A tyrosine, flanked by glutamines on a helix, is the landmark of the site studied here. It belongs to a Tsi6 family immunity protein from Gammaproteobacteria, possibly one domain of the full protein, and the binder is an antibody Fv. All structures and outcomes below are predictions from modeled interfaces, not measurements.

Target sequence: MDTAQQIEWAAKQVEALPHELSWRTSVLRQLQYCQAVLSGTEPPERLEELTMGIIAVRELEGWQPEELPSTISAVQYELQQRYLPYAAKVRLGIHRRT

Starting antibody: VH: DVQLQESGPSLVKPSQTLSLTCSVTGDEYIFVLWSWIRKFPGNRLEYMGYVFYGGYIEYNPSLKSRISITRDTSKNQYYLDLNSVTTEDTATYYCANENTGYWGQGTLVTVSA VL: DIVLTQSPATLSVTPGNSVSLSCRASQSVSHKLHWYQQKSHESPRLLIKAATQLESGIPSRFSGSGSGTDFTLSINSVETEDFGMYFCQQYYSSHSTFGGGTKLEIK

Structure prediction before any mutation:
């Protein structure tokens, strides 16, 4: 799946979770922001603020489907790599040596 | 599949810094908690801390004043530094991605004069 | 810290019989509890994640149950390769902790 397909799939899984989980709304909004960045309708500056990766690993471990935490984390990582400047990547610890 | 391997000295003197490396091979893009865990003589396990991408690091509060966990994503390596060791730090040290069940083989570190 | 109390400390069983191992948390950890097996001179092996989910490659005679504060690892028809140490781990709090372990040994 490409990144846009991963976002759509992950959003469907998160929408199916119990609505009382406060982090559910946050993760869904972050996925929606990521889709808007990919489509060019939102600027990428807030990609540095994403927390959906750590939320997914901490809260979704042990739920089905097993791929959901890694997919959410992969989306965050890919967009941060693609769109953030080097200095921001250094702050996040995701920079690659050049 | 992911493989983890600890490396570093097997003997460290009291008051020195214990430095270990975890080398990861297989899947370079694992989005997991990169953890250090140790097992003391007598089979007690202690979670030391983790690093996660995006700037998240958590340490065991009892170790927080002397522990550092860092990573070098270009080498796919993670590091443990434990300062000011005593004989009570003698243990088998593991690196692990415990939420996916991958553990290194462990390395015994003895702290002795 | 969240304290995990495992009981019994040692459990002797004749192969073919079934056993249950207990892990009790000092406060609720929801479903965020793992079970591990560790045999002599080996690394811990994940058996059950999230209290109830059997890890891929683990025999179906292993199962986990419970949530909140009381958790059980069950082994139906214990086999000789099952002897060793069993640990529970909570990952609910930002500082993860382990239980003291249960030694499963041949009777």
């Amino acid at each position: 799946m490409d990144t846009a397909q991963q976002i759509e799939w992950a959003a469907k899984q998160v929408e199916a979770l119990p609505h009382e989980l406060s982090w559910r709304t946050s993760v869904l909004r972050q996925l929606q922001y990521c889709q808007a960045v990919l489509s060019g309708t939102e600027p990428p500056e807030r990609l540095e603020e994403l927390t959906m990766g750590i939320i997914a690993v901490r809260e979704l471990e042990g739920w089905q489907p097993e791929e959901l935490p890694s997919t959410i984390s992969a989306v965050q990582y890919e967009l941060q790599q693609r769109y953030l400047p080097y200095a921001a990547k250094v702050r996040l610890g995701i920079h690659r040596r050049t | 599949d992911v493989q983890l391997q600890e490396s570093g000295p097997s003997l460290v003197k009291p008051s020195q810094t214990l430095s270990l490396t975890c080398s990861v091979t297989g899947d370079e893009y694992i989005f997991v908690l990169w953890s250090w865990i140790r097992k003391f003589p007598g089979n007690r396990l202690e979670y030391m801390g983790y690093v996660f991408y995006g700037g998240y690091i958590e340490y065991n509060p009892s170790l927080k004043s002397r522990i550092s966990i860092t990573r070098d994503t270009s080498k796919n390596q993670y590091y443990l530094d434990l300062n000011s060791v005593t004989t009570e730090d003698t243990a088998t040290y593991y690196c692990a991605n415990e939420n996916t069940g991958y553990w290194g083989q462990g390395t015994l570190v003895t702290v002795s004069a | 810290d969240i304290v995990l109390t495992q009981s019994p400390a040692t459990l002797s069983v004749t192969p073919g019989n079934s056993v249950s191992l207990s892990c009790r948390a000092s406060q609720s950890v929801s479903h965020k509890l793992h079970w591990y097996q560790q045999k002599s001179h080996e690394s811990p092996r994940l058996l059950i994640k999230a209290a109830t989910q059997l890890e891929s490659g683990i025999p179906s005679r292993f199962s986990g149950s419970g949530s909140g504060t009381d958790f059980t690892l069950s082994i139906n028809s214990v086999e000789t390769e099952d002897f060793g140490m069993y640990f529970c781990q909570q990952y609910y709090s930002s500082h993860s902790t382990f239980g003291g372990g249960t030694k499963l040994e041949i009777k």

Numbering runs sequentially along each chain, not by an antibody scheme. Antibody residues are always marked heavy or light, and unmarked residues are the target's. Each mutant is compared with the parent, the best design so far.

The landmark is Tyr77. In the starting model, heavy Phe31 and heavy Tyr53 both lie against it and nearby Ser73, while heavy Phe52 covers Gly53, Ile54 and Val57 on another helix. The light chain faces a more polar stretch, from Arg58 to Glu66.

We begin with heavy Y53I, heavy Y56V and light H31F, and the predicted call is reduced binding. In the parent, heavy Tyr53 of CDR-H2 hydrogen bonds to the Ser73 backbone and rests on Gln76, Tyr77 and Ile94. Heavy Tyr56 covers Ile54, and light His31 only grazes the target. The mutant has no reliable binding pose. Shorter, branched side chains may not reach as the two rings do, though the three effects cannot be separated.

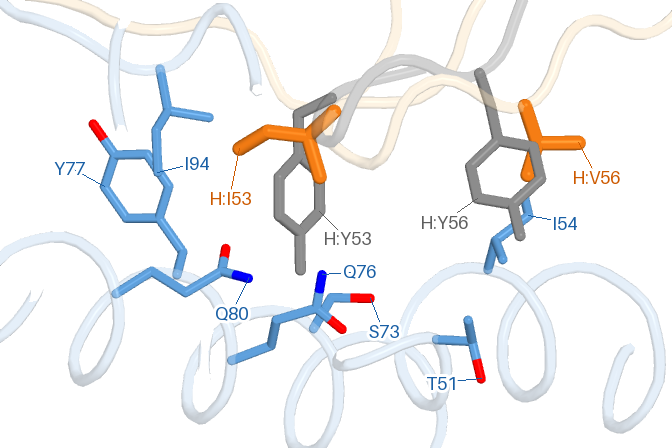
Heavy Y53I and Y56V near Ile54, Ser73 and Tyr77, with old side chains gray, new ones orange and target residues blue. The close-ups each come from a single predicted structure, whose polar contacts are dashed; the text counts only contacts that most of the models share.

In the heavy L33P mutant, the predicted interaction is weakened. Heavy Leu33, in CDR-H1, makes a hydrophobic contact with Val57, and with proline the model finds no dependable pose. Proline has less reach and no backbone NH, so it could both lose that contact and distort the loop.

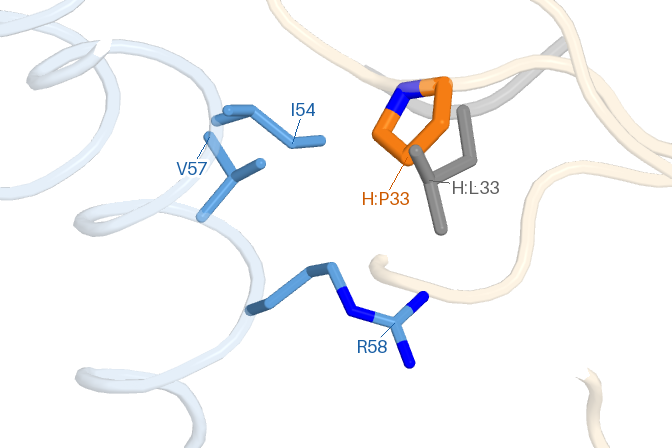
Heavy L33P beside Ile54, Val57 and Arg58.

Combining heavy N99Y, light K32D and light K49L seems, in the model, to diminish affinity. Heavy Asn99 of CDR-H3 sits against Glu61, while light Lys32 and light Lys49 form salt bridges with Glu59 and Glu66. The mutant's placement is uncertain. Removing two positive charges and adding a negative one plausibly suits this acidic stretch poorly.

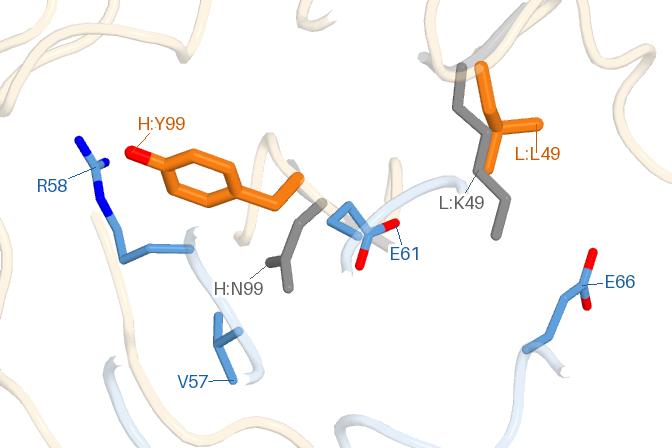
Heavy N99Y and light K49L, overlaid on the parent's pose near Val57, Glu61 and Glu66.

With heavy Y29H and F31L, the modeled association deteriorates. Heavy Tyr29 has no lasting contact, but heavy Phe31 lies across Ser73, Ala74 and Tyr77. No convincing pose emerges, perhaps because leucine lacks the flat face that a ring offers this helix.

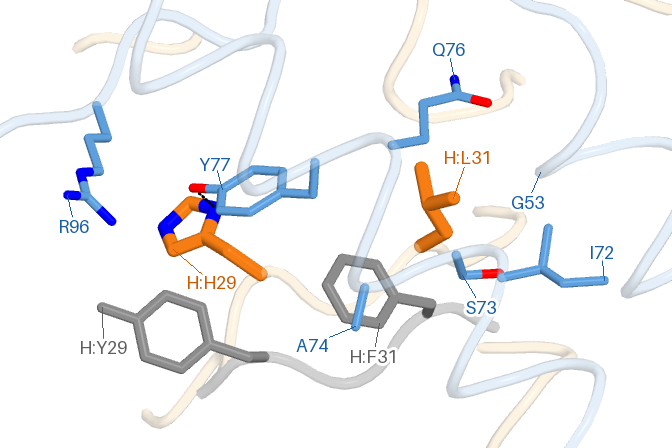
Heavy F31L and Y29H near Ser73, Ala74 and Tyr77.

For heavy G55N in CDR-H2, the predicted call is enhanced binding. Heavy Gly55 makes a backbone-to-backbone hydrogen bond with Leu92, whereas the asparagine only brushes that residue. Meanwhile heavy Tyr53 gains a hydrogen bond to Gln80. The local contacts do not explain the improvement, which may come from the loop settling differently. This mutant becomes the parent.

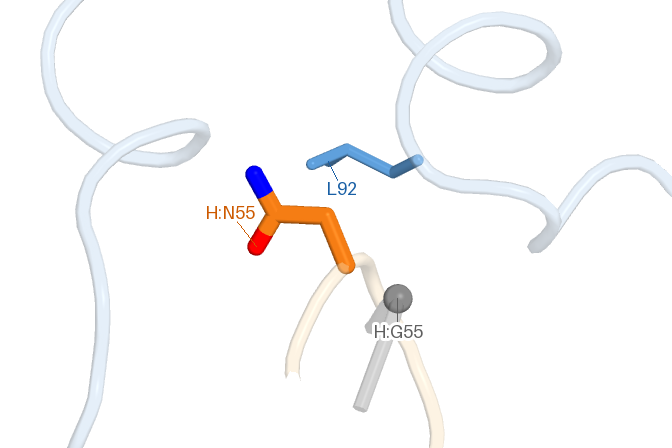
Heavy G55N next to Leu92.

In the mutant with heavy L33G and G54Y, the predicted interaction is greatly weakened. Heavy Leu33 gives up the side chain that meets Val57, and heavy Gly54, whose backbone bonds to Leu92, acquires a large ring. No trustworthy pose remains. A cavity at one position and crowding at the other are both possible causes.

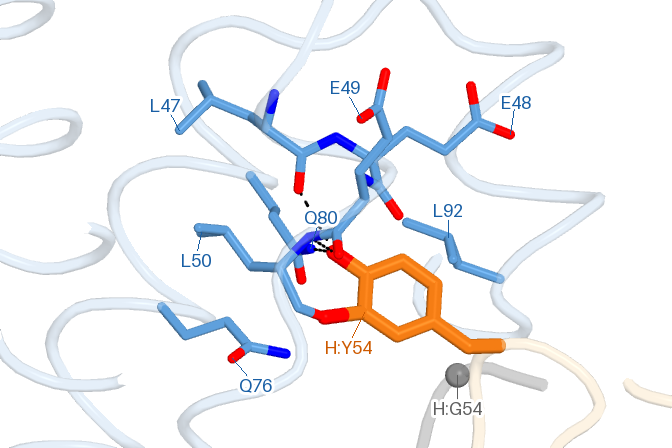
Heavy G54Y near Leu50, Gln76, Gln80 and Leu92.

Heavy F31L, heavy Y56G and light S93K together seem to diminish computed affinity sharply. In this parent, heavy Phe31 contacts Ser73 and Tyr77, and heavy Tyr56 rests on Thr51 and Ile54 while bonding to the Leu50 backbone. The backbone of light Ser93 bonds to Arg58. The model cannot place the mutant reliably. Two aromatic surfaces are gone, and the new lysine may be repelled by Arg58.

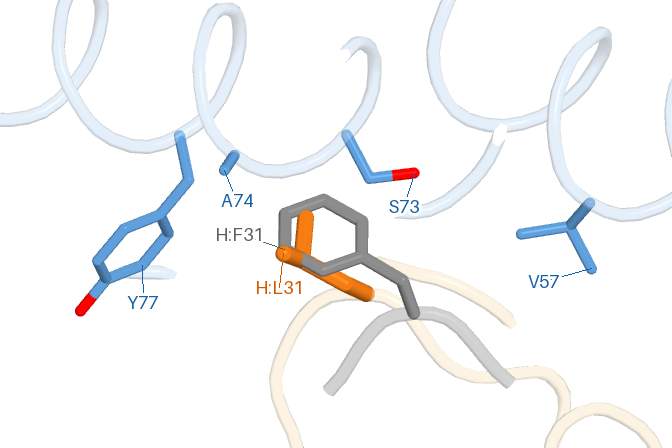
Heavy F31L facing Val57, Ser73, Ala74 and Tyr77.

With heavy Y53N, heavy N99R and light S93Y, the modeled association deteriorates badly. Heavy Tyr53 spans Gln76, Tyr77 and Ile94 and bonds to Gln80, heavy Asn99 now sits by Val57, and light Ser93 holds Arg58. The mutant has no settled pose. Asparagine probably covers too little of the helix, while the two larger residues may not fit.

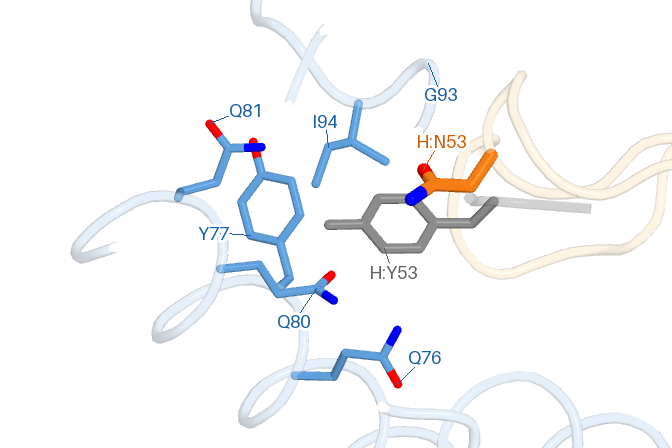
Heavy Y53N, overlaid on the parent's pose beside Gln76, Tyr77, Gln80 and Ile94.

For heavy F31W, N55L and Y56A, the predicted call is reduced binding. Heavy Trp31 keeps the phenylalanine's contacts with Ser73 and Tyr77, so a larger ring appears to fit. Heavy Leu55 skims Arg91 instead of Leu92, and heavy Ala56 loses the tyrosine's hold on Leu50, Thr51 and Ile54. Heavy Tyr50 also leaves Ile54. Uncovering that hydrophobic residue may outweigh the gains, which include a hydrogen bond from heavy Tyr53 to Gln76.

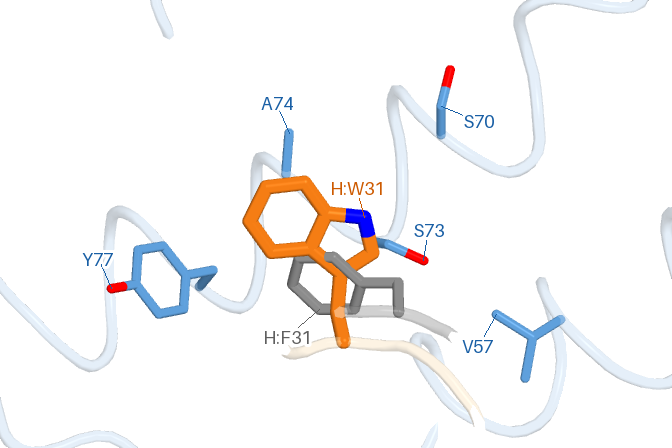
Heavy F31W near Ser70, Ser73, Ala74 and Tyr77.

In the mutant carrying heavy Y53H, heavy N55S and light K32R, the predicted interaction is much weaker. The mutations affect the ring against Tyr77, the slight contact with Leu92 and the salt bridge to Glu59, and no credible pose results. Arginine keeps the charge, so suspicion falls more naturally on the smaller, more polar histidine, though nothing isolates it.

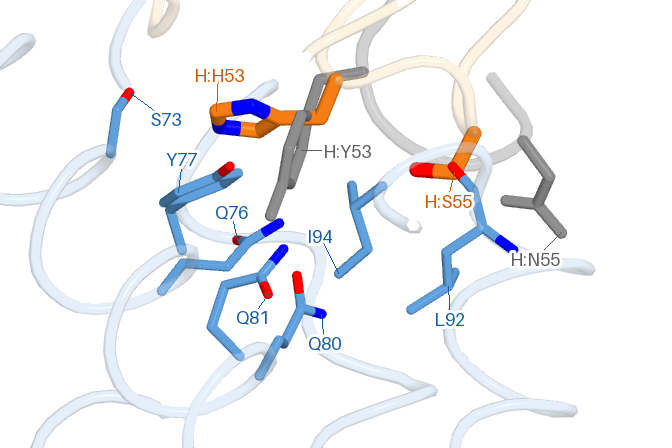
Heavy Y53H and N55S near Gln76, Tyr77, Gln80 and Leu92.

Pairing heavy Y50F with Y53D seems to diminish modeled affinity severely. Heavy Tyr50 leans on Ile54, which phenylalanine could in principle also do. Aspartate, however, puts a short, charged group where heavy Tyr53 covers Tyr77 and Ile94. The pose becomes unreliable, possibly because burying that charge is costly.

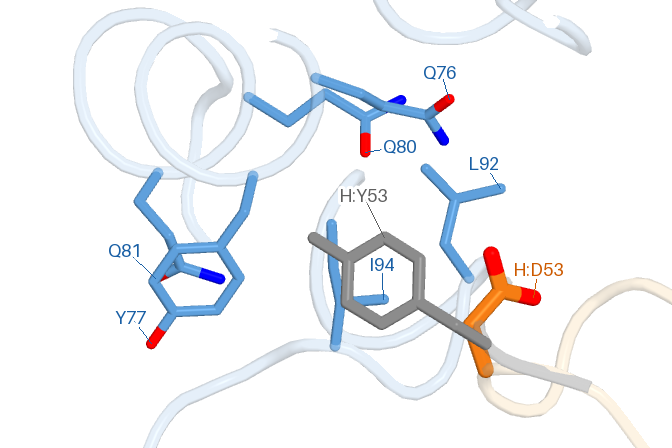
Heavy Y53D, overlaid on the parent's pose near Gln76, Tyr77, Gln80 and Ile94.

With heavy I30L and Y53M, the modeled association improves. Heavy Leu30 touches Tyr77 as the isoleucine does. Heavy Met53 keeps Gln76 and Tyr77 but gives up Ile94 and the bond to Gln80. Elsewhere, heavy Tyr56 gains a hydrogen bond to Gln76, and light Tyr91 gains one to the Glu61 backbone. A ring is thus not essential at heavy 53, where a long, flexible, nonpolar side chain may mold to the helix. Both mutations pass into the new parent.

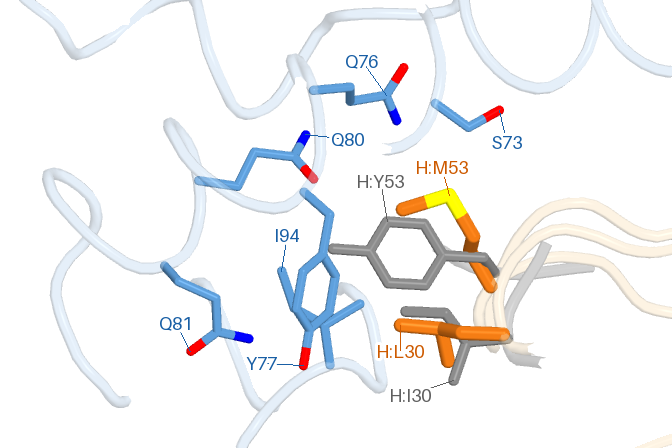
Heavy Y53M and I30L beside Ser73, Gln76 and Tyr77.

For heavy F31V and G54F, the predicted call is greatly reduced binding. Heavy Phe31 covers Ser73, Ala74 and Tyr77, and heavy Gly54 just reaches Leu92 and Gly93. The model gives no firm pose. Valine may be too short for the helix, and the CDR-H2 turn may have no room for a ring.

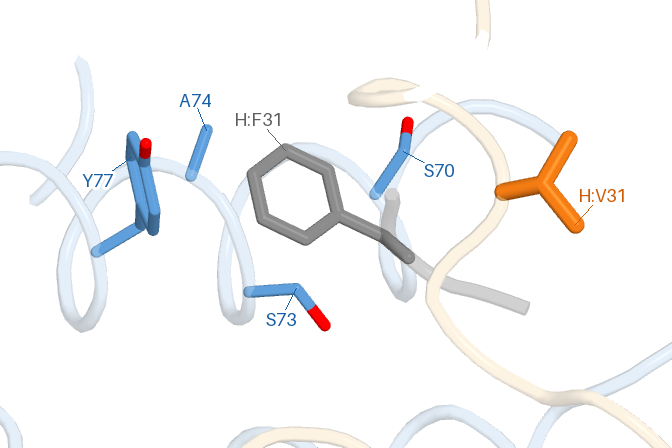
Heavy F31V, overlaid on the parent's pose facing Ser73, Ala74 and Tyr77.

In the mutant with heavy F31Q and light Y91F, the predicted interaction is weakened. Heavy Gln31 still meets Ser73 and Tyr77 and adds a backbone hydrogen bond to Ser73, but it loses Ala74. Light Phe91, in CDR-L3, stays against Glu61 but lacks the hydroxyl to bond to its backbone. Heavy Tyr56 also lets go of Thr51 and Gln76. The scattered new contacts, such as heavy Met53 on Ile94, apparently do not compensate.

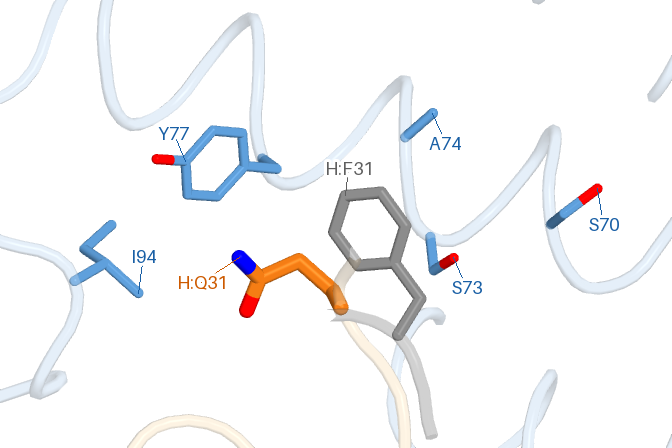
Heavy F31Q near Ser73, Ala74, Tyr77 and Ile94.

Heavy Y29N, heavy F52Y and light Y91V together seem to enhance computed affinity greatly. Heavy 29 has no lasting contact as either residue. Heavy Tyr52 keeps the ring on Gly53, Ile54 and Val57 and adds a hydrogen bond to Ser73, linking the two helices. Heavy Asn55 now bonds to the backbones of Arg91 and Leu92, and heavy Met53 reaches Ser73.

There are losses too: light Val91 hardly meets Glu61, and heavy Tyr56 releases Leu50, Thr51 and Gln76. The bond from light Tyr91 is therefore dispensable in this setting. The new hydroxyl is an appealing explanation for the gain, but it is not tested alone. All three mutations are carried forward.

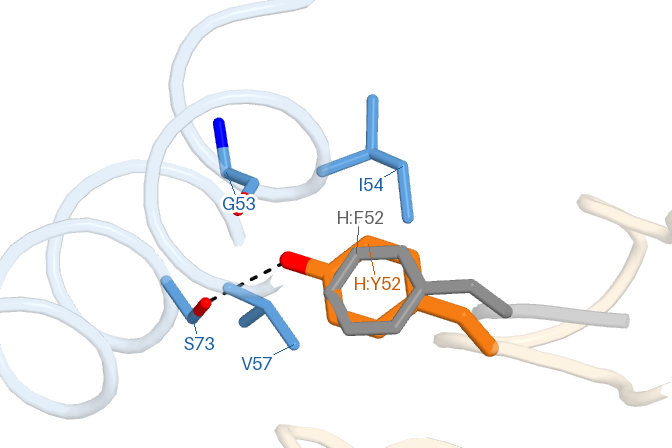
Heavy F52Y among Gly53, Ile54, Val57 and Ser73.

With heavy L30P and E98D, the modeled association improves. Heavy Pro30 loses the leucine's contact with Tyr77, and heavy Asp98 loses the glutamate's faint contact with Glu61. Heavy Asn55 gains Gly93, while light His31 and light Lys32 shed contacts. These changes do not readily explain the result. Proline might stiffen CDR-H1, or the shorter acid might ease repulsion from Glu61. This mutant becomes the parent.

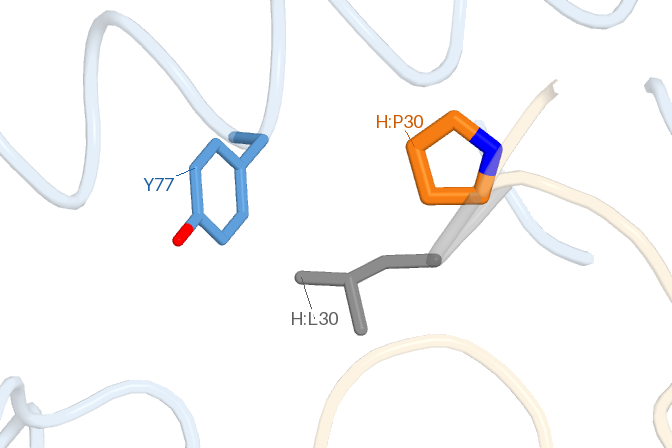
Heavy L30P near Tyr77.

For heavy Y52K and light S94G, the predicted call is sharply reduced binding. Heavy Tyr52 now bonds to both Ser73 and the Gly53 backbone while covering Ile54 and Val57, whereas light Ser94 only skirts Arg58. No reliable pose survives. Replacing that well-seated ring with a flexible, charged chain is the likelier cause.

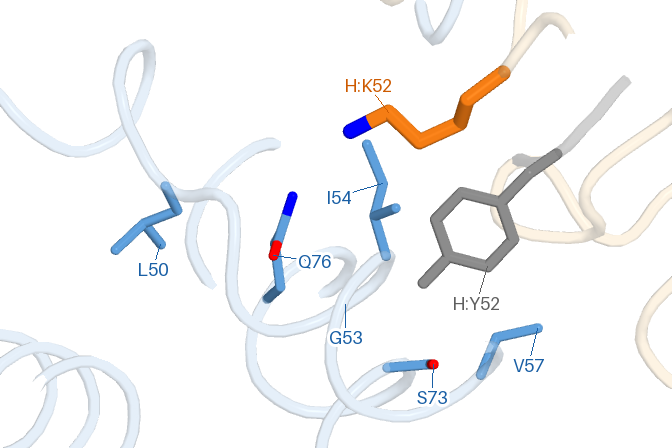
Heavy Y52K near Gly53, Ile54, Val57 and Ser73.

In the mutant with heavy M53P and light Q53T, the predicted interaction is greatly weakened. Heavy Pro53 trades Ser73, Gln76 and Tyr77 for Ile94. Light Thr53, in CDR-L2, loses the glutamine's hydrogen bond to the Gly62 backbone and only grazes Gln64 and Glu66. The antibody shifts, bringing heavy Asn29 and heavy Pro30 onto Tyr77 but pulling heavy Phe31 off Ser73 and Ala74, and heavy Tyr50 off Ile54. Both new side chains may be too short to hold the original pose.

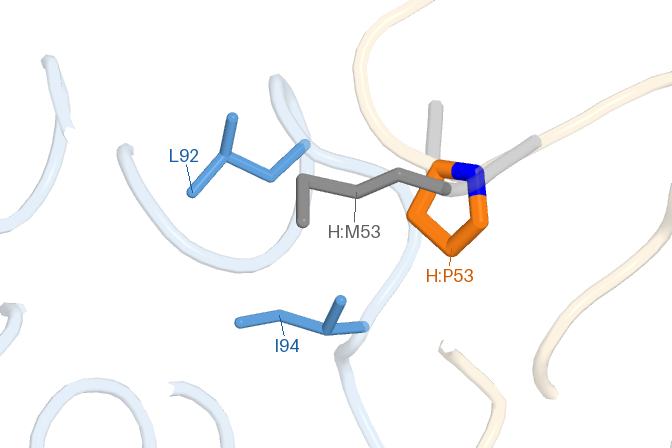
Heavy M53P near Leu92 and Ile94, with the parent overlaid on the mutant's pose.

The best design overall carries heavy Y29N, I30P, F52Y, Y53M, G55N and E98D, plus light Y91V. Its modeled interface is confident, and it is predicted to bind far better than the starting antibody.

Final antibody: VH: DVQLQESGPSLVKPSQTLSLTCSVTGDENPFVLWSWIRKFPGNRLEYMGYVYMGNYIEYNPSLKSRISITRDTSKNQYYLDLNSVTTEDTATYYCANDNTGYWGQGTLVTVSA VL: DIVLTQSPATLSVTPGNSVSLSCRASQSVSHKLHWYQQKSHESPRLLIKAATQLESGIPSRFSGSGSGTDFTLSINSVETEDFGMYFCQQVYSSHSTFGGGTKLEIK

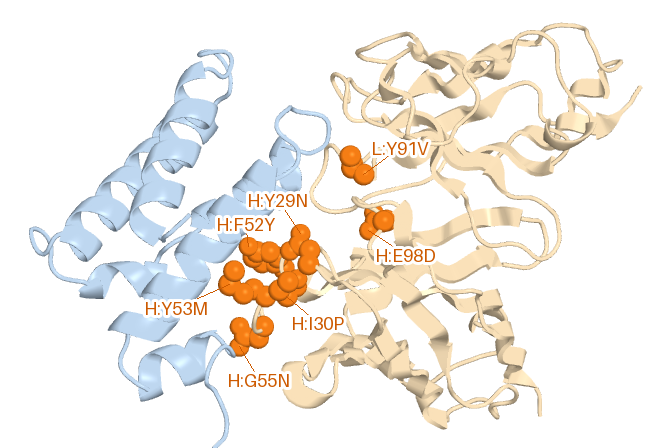
The final complex, with the target pale blue, the antibody pale orange and side chains that differ from the start as orange spheres.

Against this target, the predictions favor broad coverage of two helices. The surface around Ser73 and Tyr77 suits an aromatic ring at heavy 31 and a long, uncharged side chain at heavy 53, with methionine in the best design. The Gly53, Ile54 and Val57 patch suits tyrosine at heavy 52, whose hydroxyl also reaches Ser73, supported by heavy Leu33, Tyr50 and Tyr56.

At the edges, the models favor hydrogen bonds: heavy Asn55 to the Arg91 and Leu92 backbones, light His34 to Glu61, light Gln53 to the Gly62 backbone, and the light Ser93 backbone to Arg58.

The predictions argue against proline at heavy 33. Less firmly, since these mutations come in combinations, they disfavor bulk at heavy 54, charge at heavy 52, short or polar residues at heavy 31 and 53, trimming heavy Tyr56, and removing positive charge opposite the target's glutamates.